# Redesigning a Nanobody Against a Fis Family Regulator

## The target and its site

The target was a Fis family transcriptional regulator from Cyanobacteriota, and the sequence used may be only one domain of it. The binder was a nanobody, a single antibody domain that reaches its target mainly through three loops, CDR1, CDR2 and CDR3. The structures and the direction of every binding change were computed, and no measurement has confirmed them.

Target sequence: MEPVSLIVTALTAGAVAAAKDTAEKGVKDTYQGLKTLIKRKFANDALAQAMVEAKPEDIKKAEGLLKDKIVEAGVDKDNEITKLAQDLLDKLQEQPGGQQIITQNISNVKYAATSGTGNASISGITEHGTSKDD

Starting binder sequence: QVQLQESGGGLVQPGGSLRLSCAASGSIQSILGMGWYRQPPGKQREWVATIFKGGPELYADSVKGRFAISRDNAKNTVYLQMNDLKPEDTAVYYCNAYMKNGESWGQGTQVTVSS

Residues were numbered sequentially along each chain, so binder numbers may differ from standard antibody schemes.

The site was a helical surface of the target with two characters. One part was greasy and finely textured: A46, L47, A50 and M51, with A62 and L65 further along. The other part was charged: D58 and K61, with D68, K69 and E72 also on the helices nearby. D134 sat in a loop at the end of the chain.

In the starting model, the binder's framework residue W47 covered A46, L47 and A50. The rest of the contact came from CDR2. T50 touched L47, F52 reached M51, A62 and L65, and L58 sat against A50 and M51. P56 lay over the charged pair, D58 and K61.

Each design below changed one or two binder residues and was compared with the parent, meaning the best design up to that point.

## P56->E with L58->T

Both mutations were in CDR2. So here's the deal with the P56->E, L58->T variant: it was predicted to bind the target worse. In the parent, P56 rested on target residues D58 and K61, while L58 covered A50 and M51. Neither new side chain could be placed reliably in the model, so their contacts are unknown. One plausible reason for the loss is that threonine, smaller and more polar than leucine, suited the greasy A50 and M51 surface poorly. The two mutations came together, so neither can be blamed alone. The starting design stayed the parent.

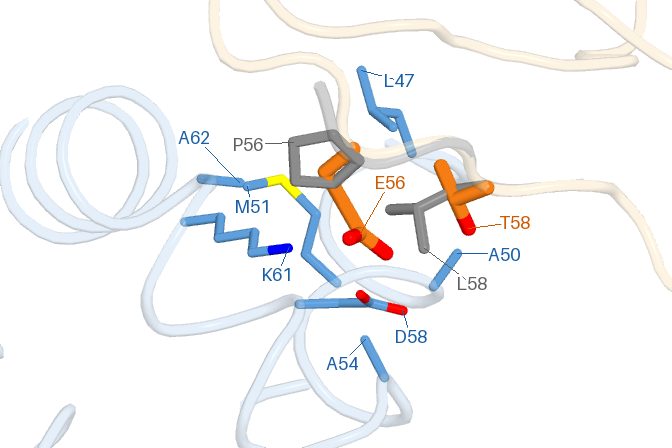
Close-up of P56->E and L58->T laid onto the parent's pose, with the old side chains in gray, the new ones in orange and target residues including A50, M51, D58 and K61 in blue. These views use one predicted model apiece and draw its polar contacts as dashes; the description keeps to bonds found in a majority of the models.

## P56->L

This mutation returned to CDR2 position 56, alone this time. Here's the takeaway for P56->L: binding was predicted to improve. The new leucine touched the same target residues as the proline had, D58 and K61. The binder also shifted in the model, and Y98 in CDR3 gained a contact with the target's K69. Leucine has a longer, more flexible apolar side chain than proline, and it may have covered the carbon chain of K61 better. P56->L was carried forward as the new parent.

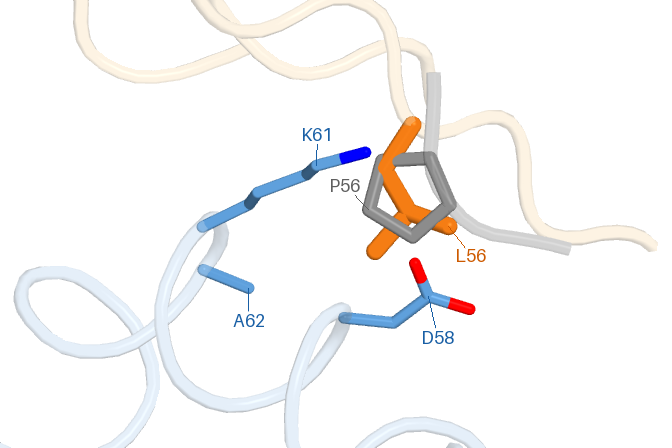
Close-up of P56->L, with target residues D58, K61 and A62 drawn.

## Y98->D

Position 98 is in CDR3. For the Y98->D variant, the interface with the target was predicted to bind worse. The parent's tyrosine touched L47, L65 and K69 on the target. The aspartate kept only L65, and the pose shifted. A likely reason is that a small, charged side chain made a poor substitute for a large aromatic one beside two leucines. The nearby lysine, K69, might have been expected to welcome a negative charge, but the model showed no contact between them. The parent was unchanged.

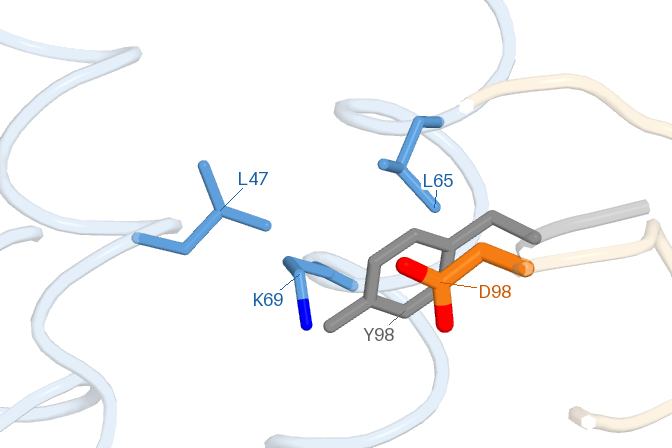
Close-up of Y98->D, with target residues L47, L65 and K69 drawn.

## N101->T

N101 is also in CDR3. Entry note: the N101->T variant of this binder was predicted to bind the target about as tightly as the running best. The asparagine had no lasting contact with the target, and neither did the threonine, although the pose shifted somewhat. Swapping one small polar residue for another where little was being touched would be expected to change little. The parent stayed in place.

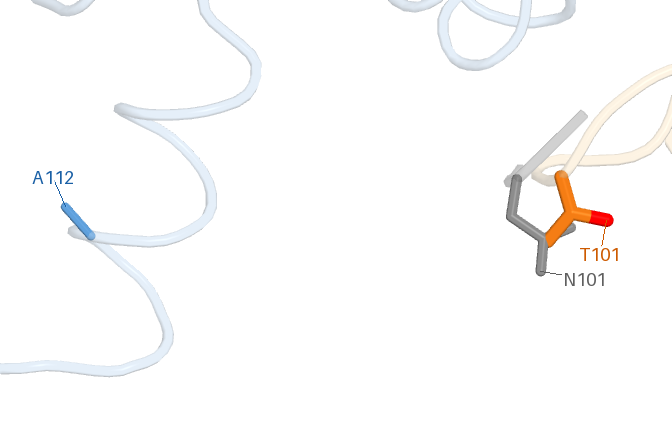
Close-up of N101->T, with target residue A112 drawn.

## L58->N

This mutation tested CDR2 position 58 by itself. Relative to the running best, L58->N was predicted to make the interaction with the target much weaker. The parent's leucine sat against A50 and M51. The asparagine could not be placed reliably, so its own contacts are unknown. The large drop is consistent with a polar amide being a poor replacement for an apolar side chain on this greasy surface. L58 was kept, and the parent carried on.

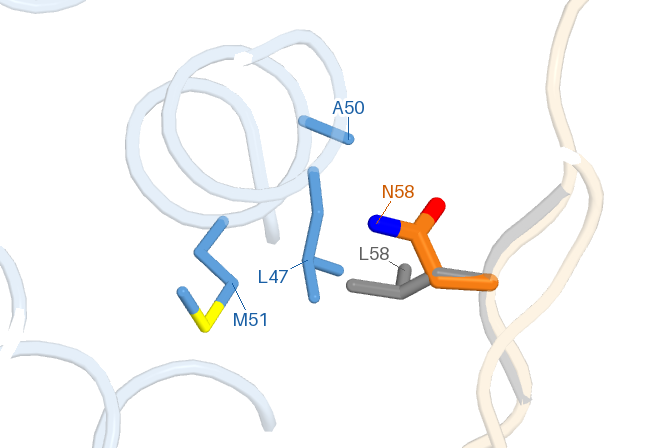
Close-up of L58->N laid onto the parent's pose, with target residues L47, A50 and M51 drawn.

## N101->Q

Here CDR3 position 101 received a longer side chain with the same amide group. So here's the deal with the N101->Q variant: it was predicted to bind the target about the same. Neither the asparagine nor the glutamine held a steady contact with the target. The extra length apparently found nothing useful to reach, which fits the earlier threonine result. The parent did not change.

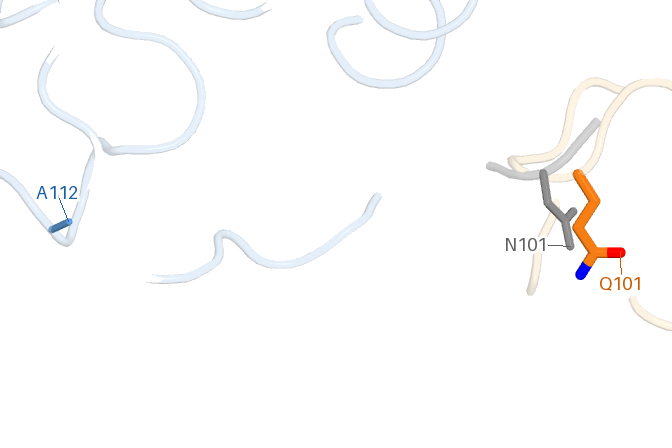
Close-up of N101->Q, with target residue A112 drawn.

## T50->Y

T50 is in CDR2, where it touched the target's L47. Here's the takeaway for T50->Y: binding was predicted to hold steady. The much larger tyrosine still met L47 and no other target residue. The pose shifted, and Y98 lost its contact with K69. Added aromatic bulk may have brought little because it opened no new contact, and any gain at L47 may have been offset by the loss at K69. The parent was retained.

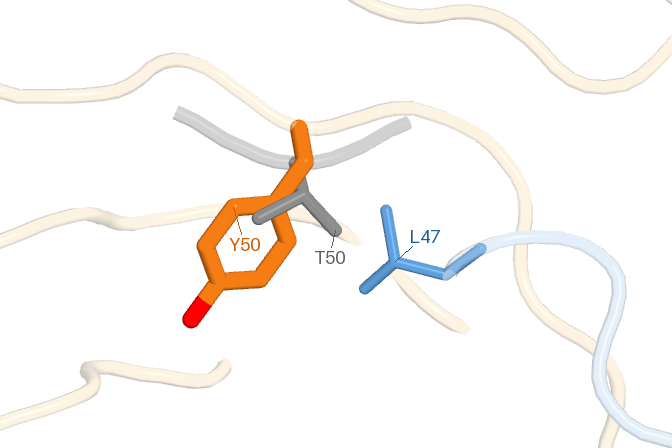
Close-up of T50->Y, with target residue L47 drawn.

## G54->W

Position 54, in CDR2, held a glycine that came only marginally close to the target's K61. For the G54->W variant, the interface with the target was predicted to bind better. The tryptophan lay against K61 and A62 and formed a hydrogen bond with D58. The pose shifted, at a price: T50 lost L47, F52 lost A62, and Y98 lost K69. The likely gain was that a large aromatic side chain filled space that glycine, with no side chain, had left empty. G54->W became part of the new parent.

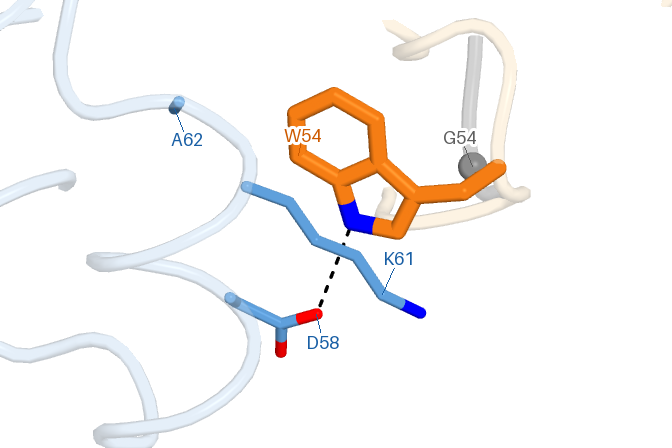
Close-up of G54->W with the old binder laid onto the new pose, and target residues D58, K61 and A62 drawn.

## L32->R

L32 is in CDR1 and had no steady contact with the target. Entry note: the L32->R variant of this binder was predicted to bind the target less tightly than the running best. The arginine side chain did form a hydrogen bond with the backbone of the target's D134, in the terminal loop. A new contact therefore came with a worse prediction, and the contacts do not explain why. It is a useful reminder that one added hydrogen bond does not guarantee a better interface. The leucine stayed, as did the parent.

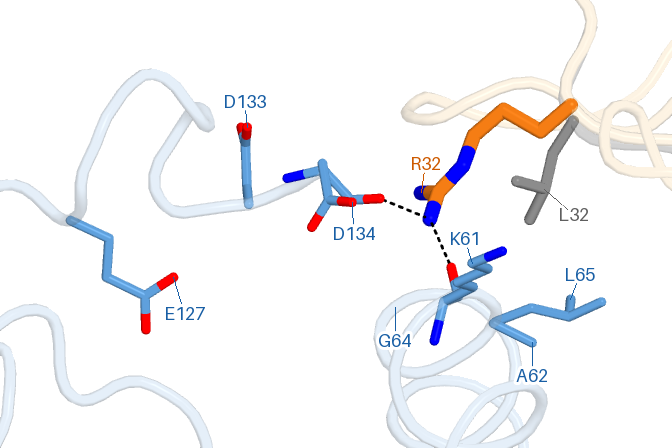
Close-up of L32->R, with target residues including K61, L65, D133 and D134 drawn.

## G33->A with G102->I

These mutations were in different loops, G33 in CDR1 and G102 in CDR3. Relative to the running best, G33->A with G102->I was predicted to make the interaction with the target stronger. None of the four residues, old or new, held a steady contact with the target. The changes appeared elsewhere: F52 regained A62, and the backbone of N101 formed a hydrogen bond with D68. Both glycines gave way to residues that usually leave a loop less flexible, so steadier loops are a possible reason. The credit cannot be divided between the two. Both were carried forward in the new parent.

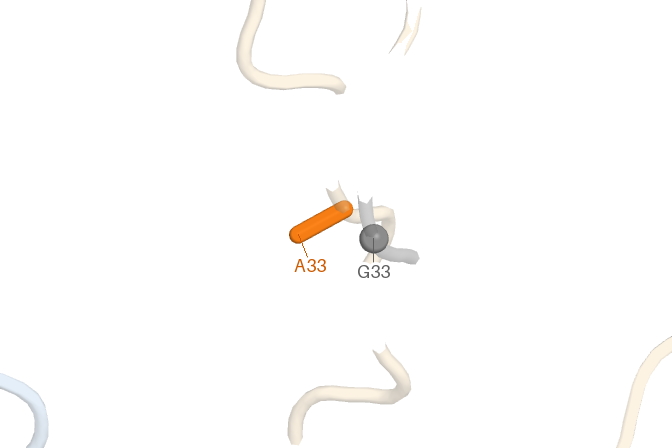
Close-up of G33->A, with no target residue close enough to be drawn.

## Y98->L

By now, Y98 in CDR3 touched L65 and D68 and also formed a hydrogen bond with D68. So here's the deal with the Y98->L variant: it was predicted to bind the target about the same. The leucine kept L65 but lost D68 altogether. L32 gained a contact with L65, while F52 lost A62. Leucine cannot form a side-chain hydrogen bond, so the tyrosine's bond may have mattered less than an apolar surface against L65. That reading also fits the poor showing of aspartate here. The parent kept its tyrosine.

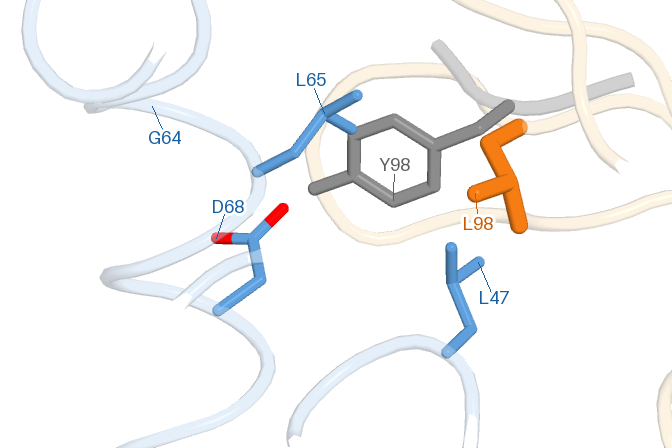
Close-up of Y98->L, with target residues L47, G64, L65 and D68 drawn.

## I31->L

I31 is in CDR1, away from any steady target contact. Here's the takeaway for I31->L: binding was predicted to hold steady. The leucine made no steady contact either, though Y98 no longer lay against D68. Isoleucine and leucine are the same size and equally apolar, so a small effect at a position away from the target is unsurprising. The parent was unchanged.

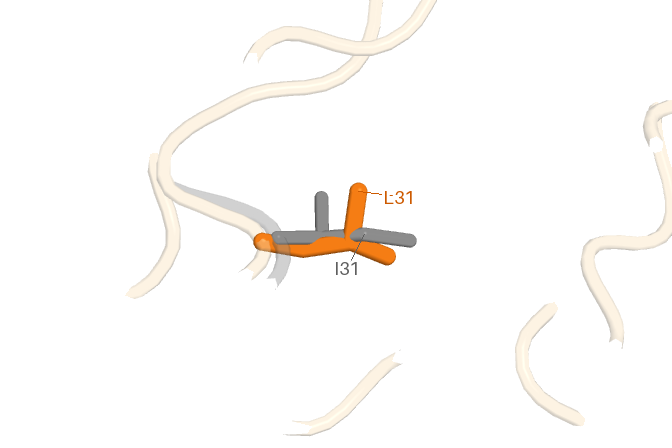
Close-up of I31->L with the old binder laid onto the new pose, and no target residue close enough to be drawn.

## W54->D with L58->Q

Both mutations were in CDR2. For the W54->D, L58->Q variant, the interface with the target was predicted to bind far worse. The tryptophan had touched K61 and A62 and hydrogen-bonded with D58; the aspartate touched only K61. The glutamine kept A50 but lost M51. L56 gained K61, and Y98 lost its hydrogen bond with D68. Lost apolar coverage is a reasonable explanation, but this design cannot show how much each mutation contributed. Neither was carried forward.

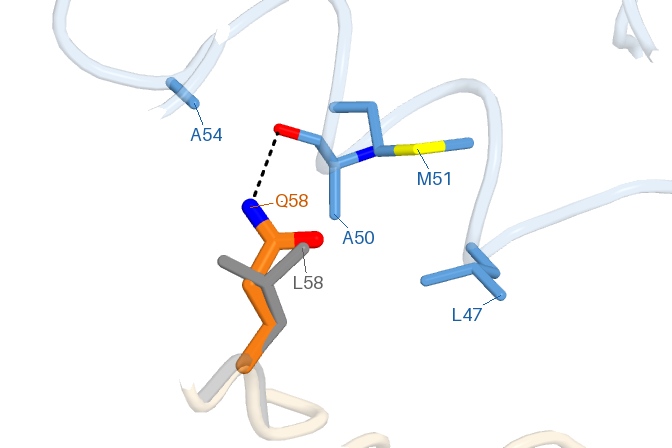
Close-up of L58->Q from this design with the old binder laid onto the new pose, and target residues L47, A50, M51 and A54 drawn.

## L58->T

The threonine first tried alongside P56->E was now tested alone. Entry note: the L58->T variant of this binder was predicted to bind the target far less tightly than the running best. Leucine's contacts with A50 and M51 disappeared, and the threonine only grazed L47. A shorter, more polar side chain probably could not cover this greasy patch. The result also makes L58->T a plausible contributor to the earlier pair's loss, although the parent was different then. L58 was kept.

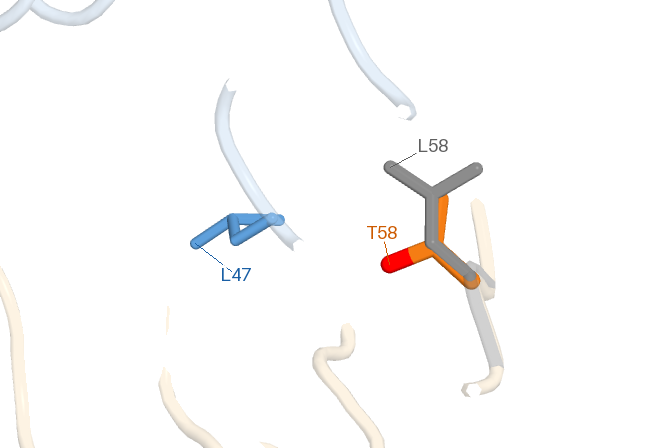
Close-up of L58->T with the old binder laid onto the new pose, and target residue L47 drawn.

## E57->I with N101->G

E57 is in CDR2 and N101 in CDR3. Relative to the running best, E57->I with N101->G was predicted to make the interaction with the target neither stronger nor weaker. Position 57 had no steady target contact before or after. At position 101, the backbone hydrogen bond to D68 gave way to a marginal approach. That bond may therefore have been worth little, though an opposing effect from E57->I cannot be excluded. The parent carried on.

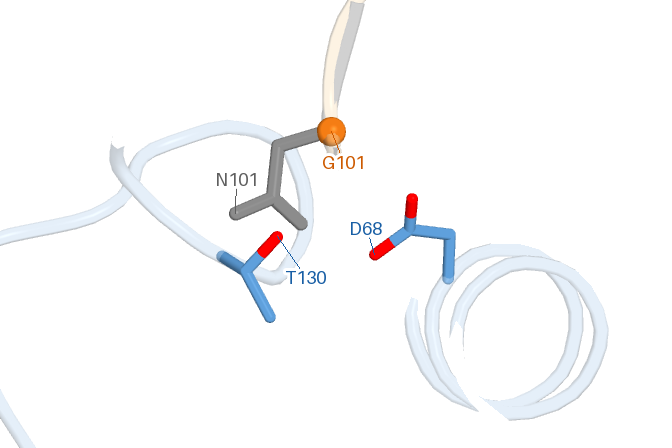
Close-up of N101->G with the old binder laid onto the new pose, and target residues D68 and T130 drawn.

## L58->Q

This design isolated one half of the earlier W54->D pair. So here's the deal with the L58->Q variant: it was predicted to bind the target worse. The glutamine kept M51 but lost A50. L56 gained M51, and Y98 lost its contact with D68. Glutamine is long enough to reach the patch, so its polarity is the likelier problem. The pair, made from the same parent, had fallen further, which hints that W54->D did harm of its own. The parent kept L58.

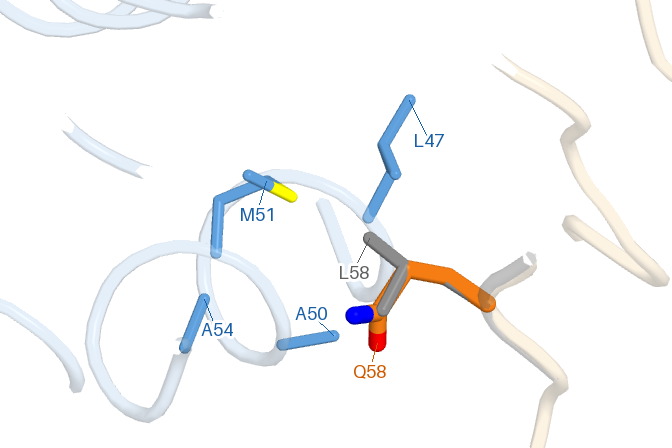
Close-up of L58->Q with the old binder laid onto the new pose, and target residues L47, A50, M51 and A54 drawn.

## W54->E

CDR2 position 54 now received a glutamate. Here's the takeaway for W54->E: binding was predicted to improve. The glutamate kept K61 but gave up A62 and the hydrogen bond with D58. The pose shifted, L56 gained K61, and Y98 exchanged its D68 contacts for one with L47. K100 in CDR3 formed a salt bridge with D68. Opposite charges offer a likely reason, both between E54 and K61 and between K100 and D68. Aspartate carries the same charge as glutamate, but it was tried only with L58->Q, so its failure does not settle the matter. W54->E was carried forward.

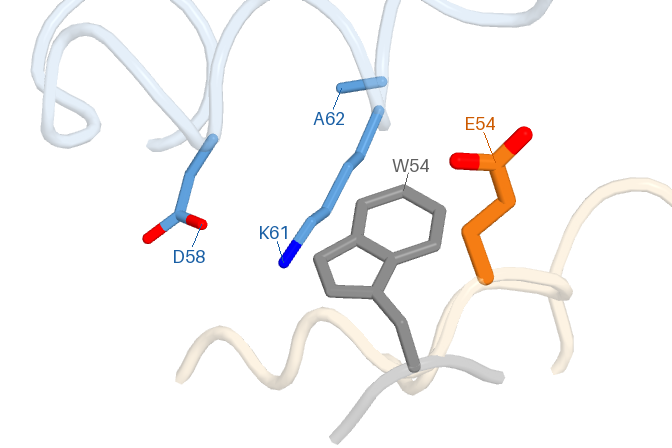
Close-up of W54->E, with target residues D58, K61 and A62 drawn.

## The final design

The W54->E design was the overall best, and it was predicted to bind far better than the starting binder. It differed from the start by G33->A, G54->E, P56->L and G102->I.

Final binder sequence: QVQLQESGGGLVQPGGSLRLSCAASGSIQSILAMGWYRQPPGKQREWVATIFKEGLELYADSVKGRFAISRDNAKNTVYLQMNDLKPEDTAVYYCNAYMKNIESWGQGTQVTVSS

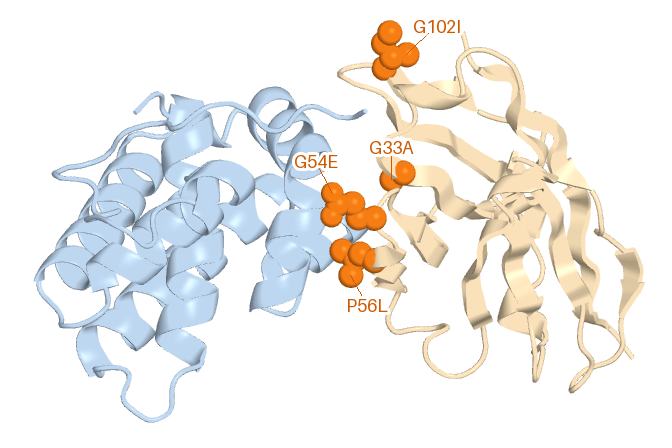
The whole final complex, with the target in pale blue, the binder in pale orange and the side chains that differ from the start as orange spheres.

## What this target wants from a binder

The predictions favored an apolar core set against the target's helices. W47 covered A46, L47 and A50, F52 reached M51, A62 and L65, and L58 covered A50 and M51. Position 58 gave the clearest lesson: asparagine, threonine and glutamine were each predicted to weaken binding when tried alone. It called for an apolar side chain of leucine's size, and polar replacements were best avoided. W47 and F52 were never varied, so their importance rests on their contacts alone.

Beside that core, the predictions favored leucine over proline at position 56, over D58 and K61. At position 54, tryptophan improved on glycine and glutamate improved on tryptophan, so both bulk and negative charge could serve next to K61. Aspartate there remains doubtful, because it was tested only in a pair.

At position 98, tyrosine and leucine were predicted to perform alike and aspartate worse, which favors a sizeable, largely apolar side chain near L47 and L65. K100 suited the acidic D68. In contrast, the binder's E103 lay close to the target's E72, and two like charges there may work against binding; no mutation tested this.

Positions 31 and 101 tolerated the changes tried, with the glycine at 101 tested only alongside E57->I. Arginine at position 32 was disfavored despite its new hydrogen bond. Replacing the glycines at 33 and 102 was favored as a pair, with the share of each unknown.